The target was the bacterial 50S ribosomal protein L30.

Target sequence: MSGVNKTNGGVIAHALQRLRNQYGFKGSDKEARRLLGICRKVAGNTDKILISSKSLKAHGISAEKLKKLGIPDGKLFAIISRGVVISVMEVAEFRKRNK

Starting minibinder sequence: SEKEIKKLVEIFARKLRNAKSSKELLKIIREVIKNSKGFNRDNFLLLMDVIGLQRKKVSKEEKKEFNKLADEFEHLLFKAVMKEEKAQ

A model of the two together, with the target as the first chain:
């Protein structure tokens, strides 16, 4: 436990990197960590959560906000292991890896 | 052994953090991938986070290669996560 979760809000830098570099995230690092931190909280015990306005509306993440941030609504998973966001990937990519 | 792997992981983390150039960083990442046999989820996660933090050191010319290597290592992390879940 100690040393593994030294990321702010339980999000490793690699996950932020994929969000910014592969999916065109238009916000600051702080905004990215907040978004993925919300995903972590909403996911609870699950290993993934869809980054969507439906999933995240209760935490102030609307379809309009996702559009402003450059995130395609409902097309990306945040991948979570034991409470840490370890990656972000397209639903199709996740399904391919999980087969 | 698990003790030997933990030592190796800490050595790699230090080498990654201390890399002085983009080319040196990429060389170390390749070494990490090559020597990752036996790493568990926690080992992969620690190193993946360290690698991600080093991205600001990567030259413009080498960002694409960095992204490629980071994704390759992330695939290994993903496999370790899935293996751990099945064992539980």
């Amino acid at each position: 436990m100690s040393g593994v979760n030294k990321t702010n809000g339980g999000v490793i830098a690699h996950a932020l990197q994929r969000l910014r570099n592969q999916y065109g995230f238009k916000g600051s690092d702080k905004e990215a960590r907040r978004l993925l931190g919300i995903c972590r909280k909403v996911a609870g015990n699950t290993d993934k959560i869809l980054i969507s306005s439906k999933s995240l509306k209760a935490h102030g993440i609307s379809a309009e906000k996702l559009k402003k941030l450059g995130i395609p609504d409902g097309k990306l998973f945040a991948i979570i292991s034991r409470g840490v966001v370890i990656s972000v990937m397209e639903v199709a990519e996740f399904r391919k890896r999980n087969k | 052994s698990e003790k030997e792997i933990k030592k190796l992981v800490e050595i790699f983390a230090r080498k990654l953090r201390n890399a002085k150039s983009s080319k040196e960083l990429l060389k170390i990442i390749r070494e990490v991938i090559k020597n990752s046999k036996g790493f568990n989820r926690d080992n992969f996660l620690l190193l993946m986070d360290v690698i991600g933090l080093q991205r600001k050191k990567v030259s413009k010319e080498e960002k694409k290669e960095f992204n490629k290597l980071a994704d390759e290592f992330e695939h290994l992390l993903f496999k370790a996560v899935m293996k751990e879940e099945k064992a539980q």

All structures and binding effects described here were predicted by computer, not measured in a lab.

## Step 1: R55Y

R55Y gave a far better predicted binder. On the binder's third helix, arginine had rested against the target's Q17 and N21 and hydrogen-bonded to N21. Tyrosine covered the same pair, while the binder's N67 gained a hydrogen bond to target Q17. A flat, rigid ring may suit these amide side chains better than a flexible, charged arginine. This variant became the baseline.

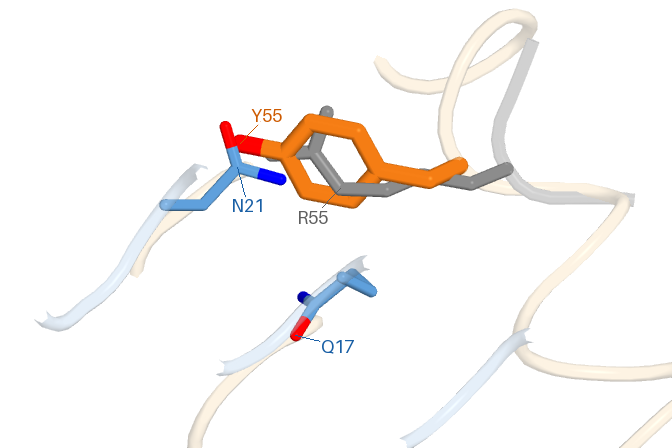
R55Y beside target Q17 and N21, with the old side chain in gray, the new one in orange and target residues in blue. Throughout, dashed lines are the polar contacts of just the one model drawn; the discussion ignores those that don't recur across predictions.

## Step 2: M48L

For the M48L variant, the interface was predicted to bind better. Both side chains reached from helix 3 to the target's I12 and H14, but leucine has fewer rotatable bonds and may cost less to hold in place. The binder's E74 also ceased to sit near the like-charged target E93. M48L joined R55Y in the baseline.

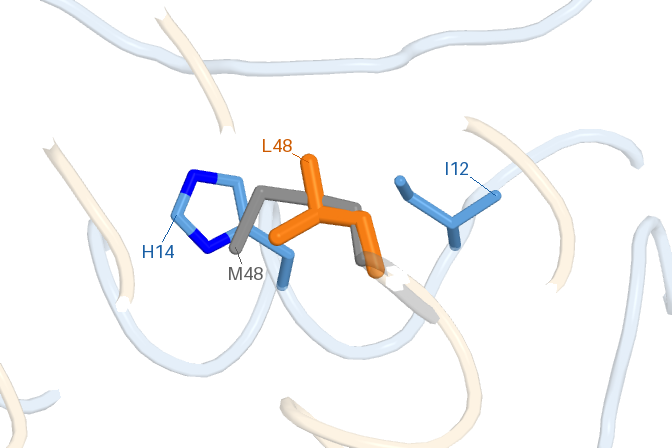
M48L with target I12 and H14.

## Step 3: R41E/D42G/D49E/E74D

What R41E/D42G/D49E/E74D did to predicted binding was weaken it sharply. On helix 3, glycine at 42 gave up a salt bridge to target R82, and E41 lost its contacts with R82 and the backbone of target S81. E49 held neither target I12 nor the A13 backbone, as aspartate had. On helix 4, D74 kept the glutamate's contacts. The binder shifted, and the losses point toward helix 3 without singling out a mutation.

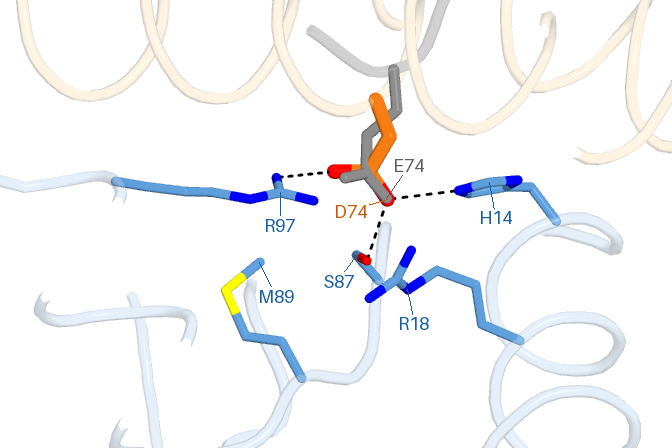
E74D among target H14, R18, S87, M89 and R97.

## Step 4: L45I

L45I brought no real change in predicted binding. Leucine on helix 3 had touched the target's I12 and I86, whereas isoleucine reached only I86. The binder also lost R41's hydrogen bond to the target S81 backbone and E74's salt bridge to target R18, which suggests those links were dispensable. The baseline kept leucine.

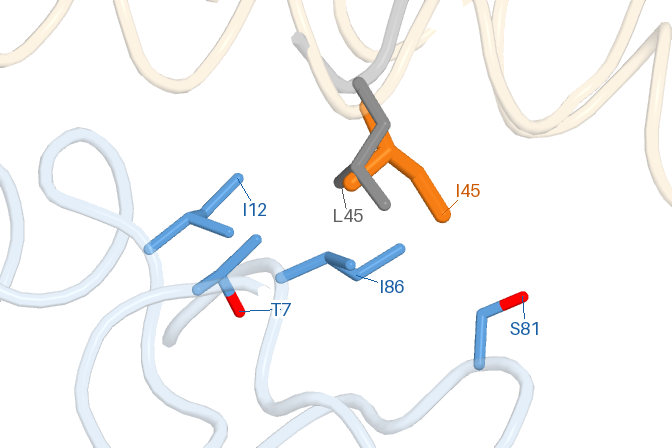
L45I with target T7, I12, S81 and I86.

## Step 5: A70S

With A70S, the modelled interface bound about as before. Alanine on helix 4 only grazed the target's H14, and so did serine, whose hydroxyl found no partner on the target. The mutation was dropped.

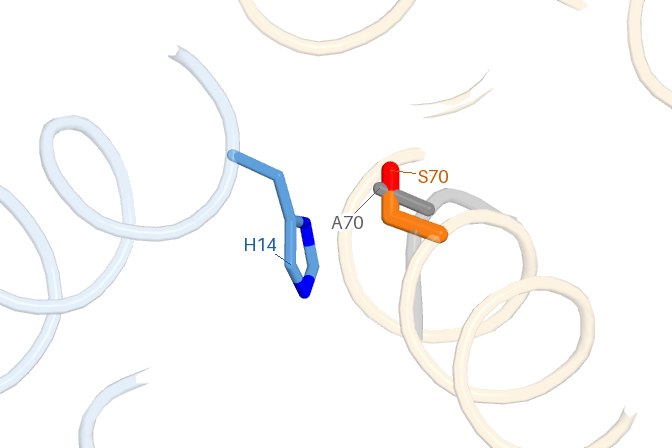
A70S near target H14.

## Step 6: E85K

E85K left predicted binding essentially as it was. Reversing this helix 4 charge turned a like-charge encounter with target D47 into a salt bridge. That sounds helpful, but water screens exposed charges, which may be why it counted for so little. E85 stayed.

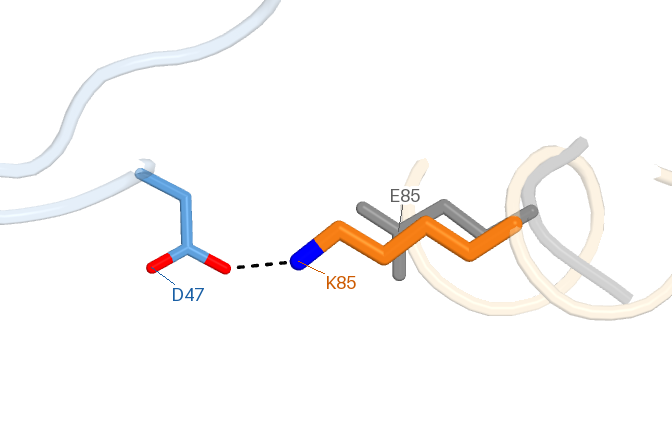
E85K beside target D47.

## Step 7: R17Y/V50A/G52D/Y55D

R17Y/V50A/G52D/Y55D made a far worse binder in the prediction, with no reliable placement on the target. The binder's R17, on helix 1, and V50 had made no lasting target contact. Y55D, however, removed the ring lying against target Q17 and N21, and G52D put a charge where glycine had skimmed target A13 and H14. Either is a plausible cause, though neither was tested alone.

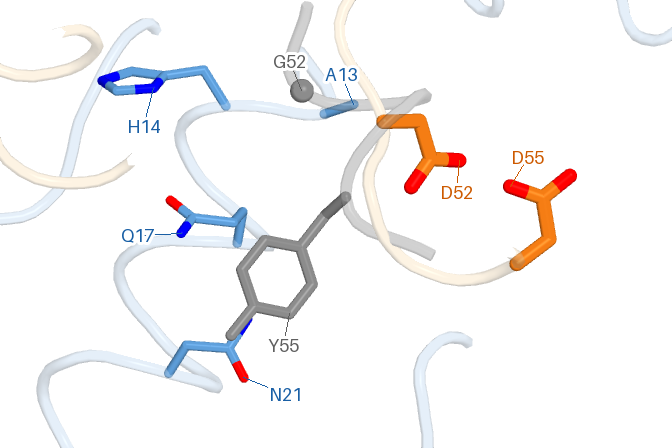
Y55D and G52D laid onto the baseline's pose, with target A13, H14, Q17 and N21.

## Step 8: L53V

For the L53V variant, computed binding was far worse. Leucine on helix 3 had leaned on target A13, while valine merely brushed target G9 and G10. The binder moved, and its L45 traded the target's I12 and I86 for V11 and R82. Valine branches close to the backbone and is less comfortable in helices, so its shape may have upset the fit.

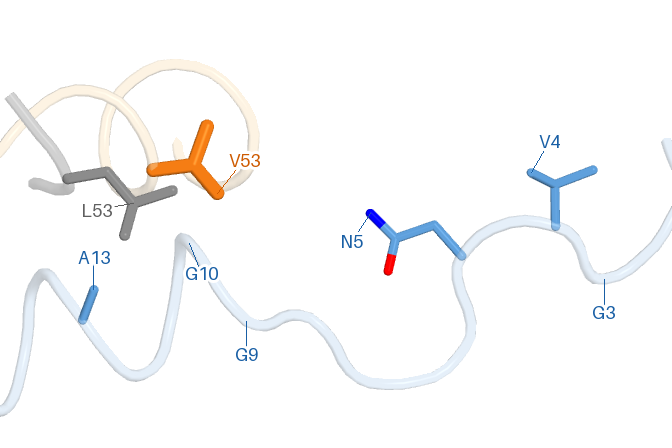
L53V with nearby target residues, including G9, G10 and A13.

## Step 9: R17K/R41I/Y55L/F78M

The predicted effect of R17K/R41I/Y55L/F78M was to weaken binding greatly. The binder's I41 could not make arginine's hydrogen bonds to target S81, and L55 kept target Q17 but lost N21. The bond from binder N67 to Q17 disappeared too. On helix 4, M78 touched target I79 and F94, where phenylalanine had spanned I79, I86, S87 and M89. Binder position 17 stayed out of contact. The blame could not be divided among these changes.

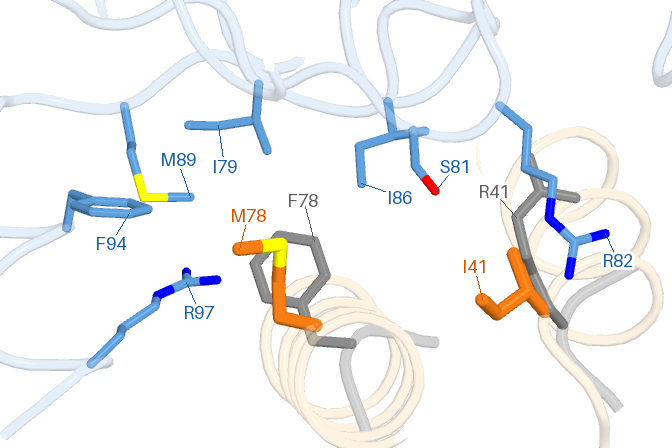
F78M and R41I with target residues including I79, S81, R82 and F94.

## Step 10: L46Q/D49S/L53F/F78I

L46Q/D49S/L53F/F78I produced a much worse predicted binder. It replaced the side chains holding target I12 and A13 (binder D49 and L53) and the strand surface around target I79 (binder F78), along with the peripheral L46. No dependable bound arrangement emerged, so the new contacts could not be read.

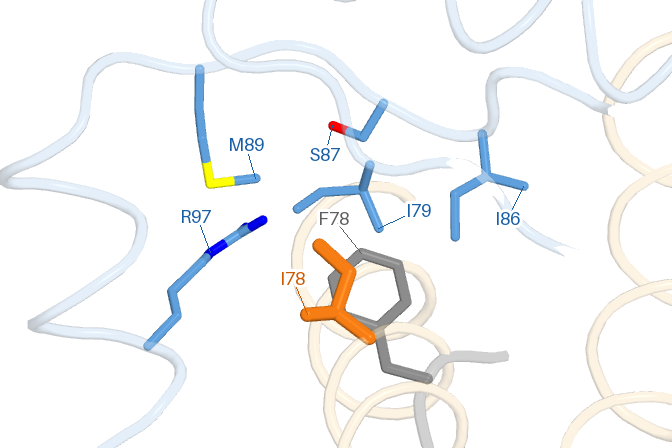
F78I with target I79, I86, S87, M89 and R97.

## Step 11: L46Y

The L46Y interface was expected to bind much like the baseline's. Leucine on helix 3 had only glanced off target V4, and tyrosine made no consistent contact, leaving little to lose or gain. The baseline was unchanged.

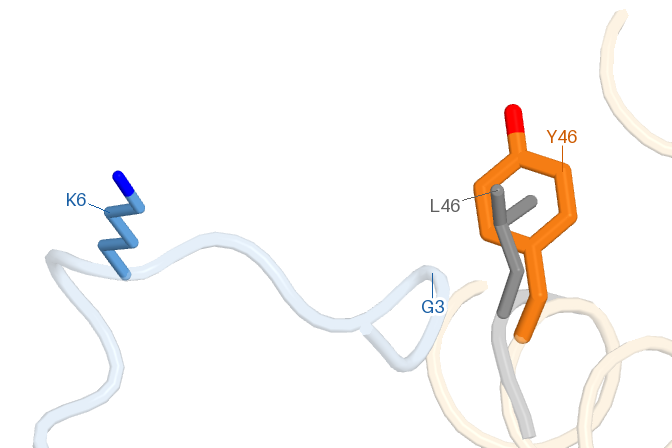
L46Y near target G3 and K6.

## Step 12: L53Y

What L53Y did to modelled binding was leave it about the same. Tyrosine preserved the packing on target A13 and added hydrogen bonds to target N8 and R33, while charge pairings along helix 4 rearranged. The new bonds may only have repaid the cost of taking polar groups out of water. L53Y was not kept.

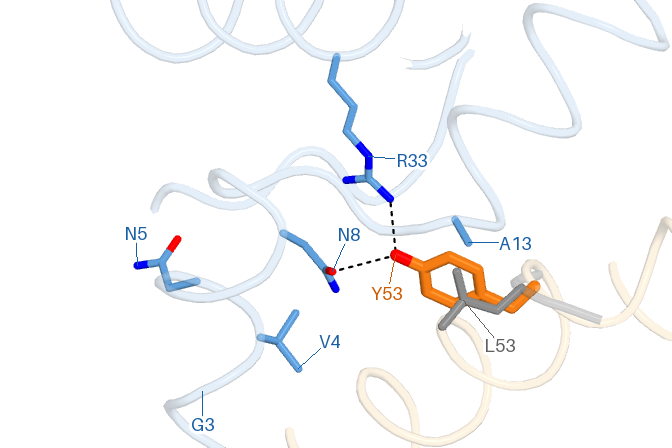
L53Y with target residues including N8, A13 and R33.

## Step 13: R17V/R41E/D49W/E74L

R17V/R41E/D49W/E74L yielded a far worse computed binder, one that could not be placed with confidence. Three of the replaced residues had made hydrogen bonds to the target: R41 to S81, D49 to the A13 backbone, and E74 to H14 and S87. E74 had also paired with target R18 and R97. A charge reversal and two hydrophobic replacements probably left too much of this polar network unsatisfied.

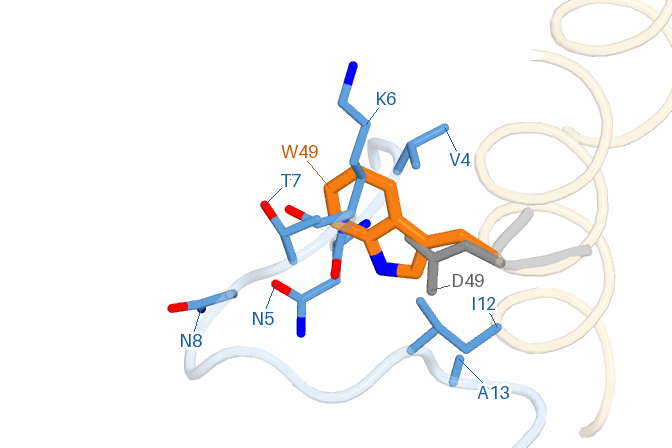
D49W laid onto the baseline's pose, with target residues including T7, I12 and A13.

## Step 14: D49L

For D49L, the interface was predicted to bind far worse, and no convincing complex formed. Aspartate had packed against target I12 and hydrogen-bonded to the backbone of target A13. Leucine has a similar branched shape but cannot make that bond. This single mutation suggests that the polar tip of D49 mattered greatly, even beside hydrophobic target residues.

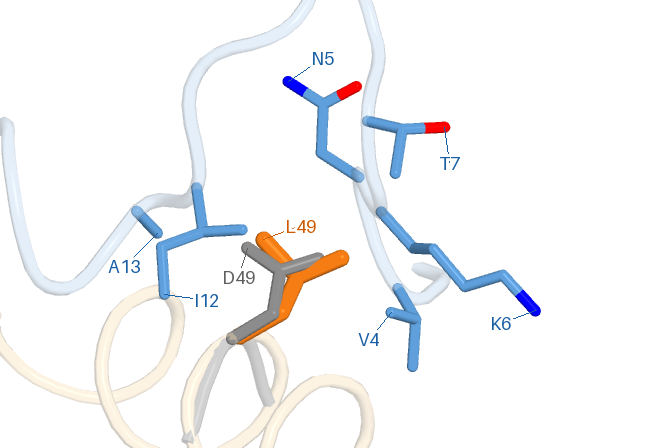
D49L superimposed on the baseline's pose, with target residues including I12 and A13.

## Step 15: L45I/D49S/L53S/Y55F

L45I/D49S/L53S/Y55F weakened predicted binding severely. Along helix 3, I45 lost target I12, S53 hardly reached target A13, and F55 still covered target Q17 and N21. S49 touched I12 but lacked the bond to the A13 backbone. That loss fits the previous step, although the other mutations may have contributed.

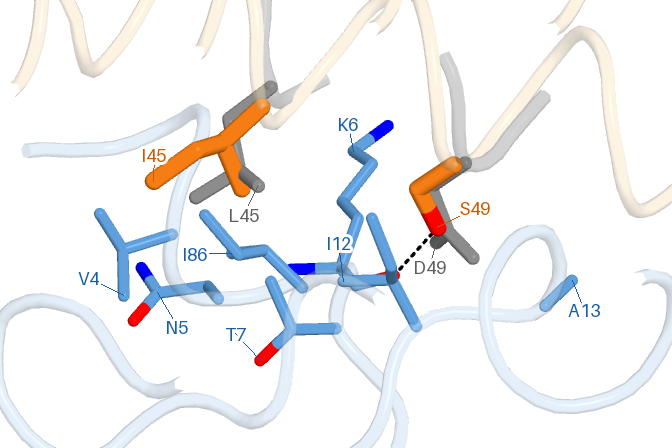
D49S and L45I with target residues including I12, A13 and I86.

## Step 16: L46Y/L53S/F78M/V81I

L46Y/L53S/F78M/V81I gave a better predicted binder. The binder's Y46 settled against target G3, and I81 on helix 4 packed against target S81, which valine had scarcely reached. Meanwhile, S53 gave up most contact with target A13, and M78 retained only I79 among phenylalanine's target partners.

The added packing may have outweighed those losses, but no mutation can take the credit, and L46Y alone had been neutral. Serine's acceptance at 53 also suggests that lost A13 packing was not enough to explain L53V. All four mutations entered the baseline.

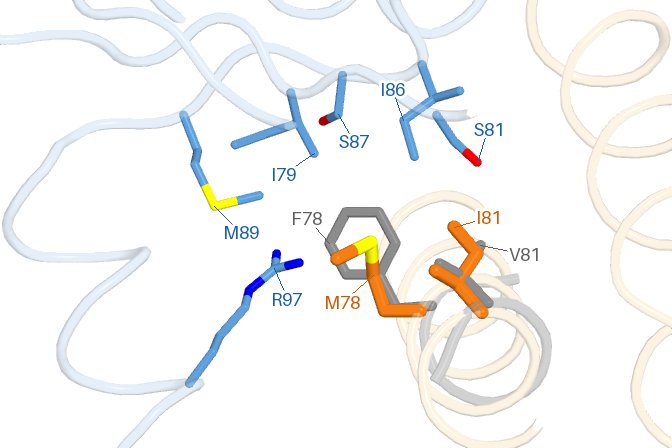
F78M and V81I with target residues including I79, S81, I86 and M89.

## Step 17: G52N/Y55Q/E74Q/L77W

With G52N/Y55Q/E74Q/L77W, modelled binding was far worse and the binder's placement became uncertain. Y55Q removed the ring facing target Q17 and N21, and E74Q removed the charge paired with target R97. G52N added bulk near target A13 and H14, as did L77W at target I86. Lost interactions, crowding or both could have been responsible.

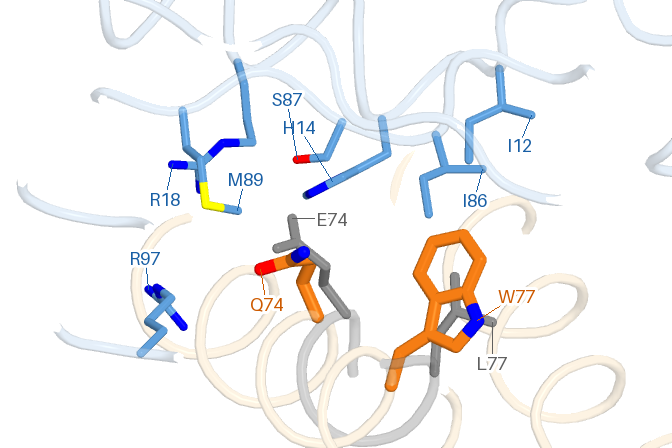
E74Q and L77W with target residues including H14, I86, S87 and R97.

## Step 18: L48I

What L48I did to expected binding was weaken it greatly. Leucine had contacted both I12 and H14 on the target, but isoleucine held only H14, and the binder's L77 lost target I86. Regaining the salt bridge from binder E74 to target R18 did not compensate. Since methionine had also reached I12, branching next to the backbone seems the likely problem. L48 stayed.

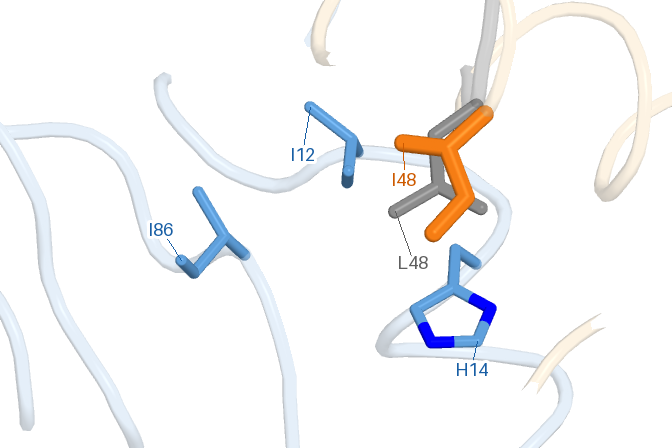
L48I with target I12, H14 and I86.

## Step 19: K15R

K15R made no appreciable difference to predicted binding. The swap preserved a positive charge on helix 1, where neither side chain had a sustained contact with the target. It was not carried forward.

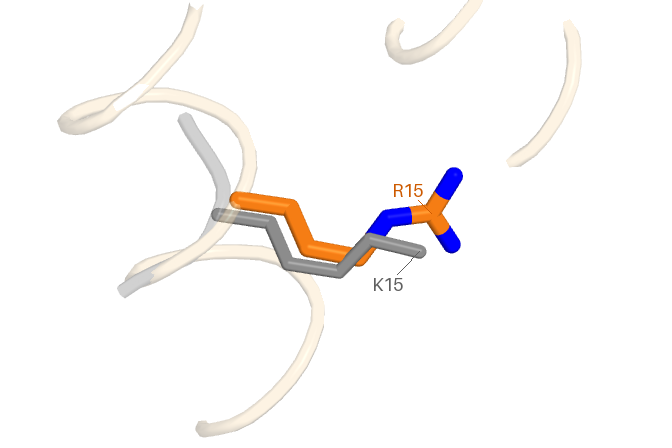
K15R, with no target residue close enough to draw.

## What the predictions favor

The best design came from step 16 and carried L46Y/M48L/L53S/R55Y/F78M/V81I. It was predicted to bind far better than the starting design, with a confidently modelled interface.

Final sequence: SEKEIKKLVEIFARKLRNAKSSKELLKIIREVIKNSKGFNRDNFLYLLDVIGSQYKKVSKEEKKEFNKLADEFEHLLMKAIMKEEKAQ

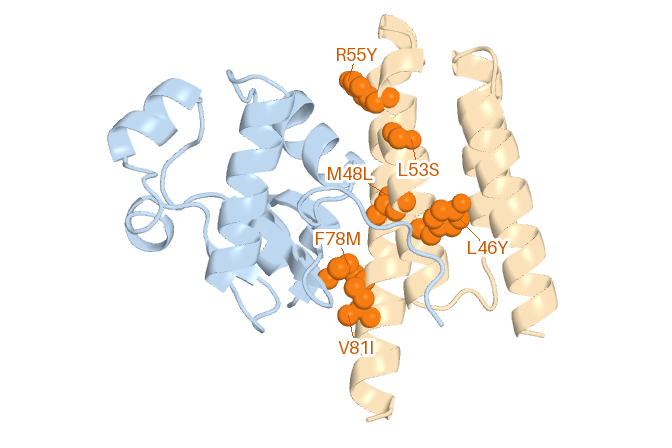
The final complex, with the target in pale blue, the binder in pale orange and side chains that differ from the start as orange spheres.

Against L30, the predictions favored three residues on the binder's helix 3 most clearly: aspartate at 49 to bond with the target's A13 backbone, leucine at 48 to fit target I12 and H14, and tyrosine at 55 to cover target Q17 and N21. Each was supported by a single mutation.

Around them, the best design had hydrophobic side chains at 45 and 77 for target I86, at 78 for target I79 and at 81 for target S81. Its R41 bonded to that serine, D42 and E84 paired with target R82, and E74 engaged target H14, S87 and R97. The case for these rested mostly on contacts and combined mutations, so it was less certain.

The predictions argued against replacing the binder's D49, placing isoleucine at 48 or valine at 53, and removing several polar contacts at once. Extra salt bridges or hydrogen bonds at the rim offered little. They favored preserving the backbone hydrogen bond and matching side-chain shape closely around it.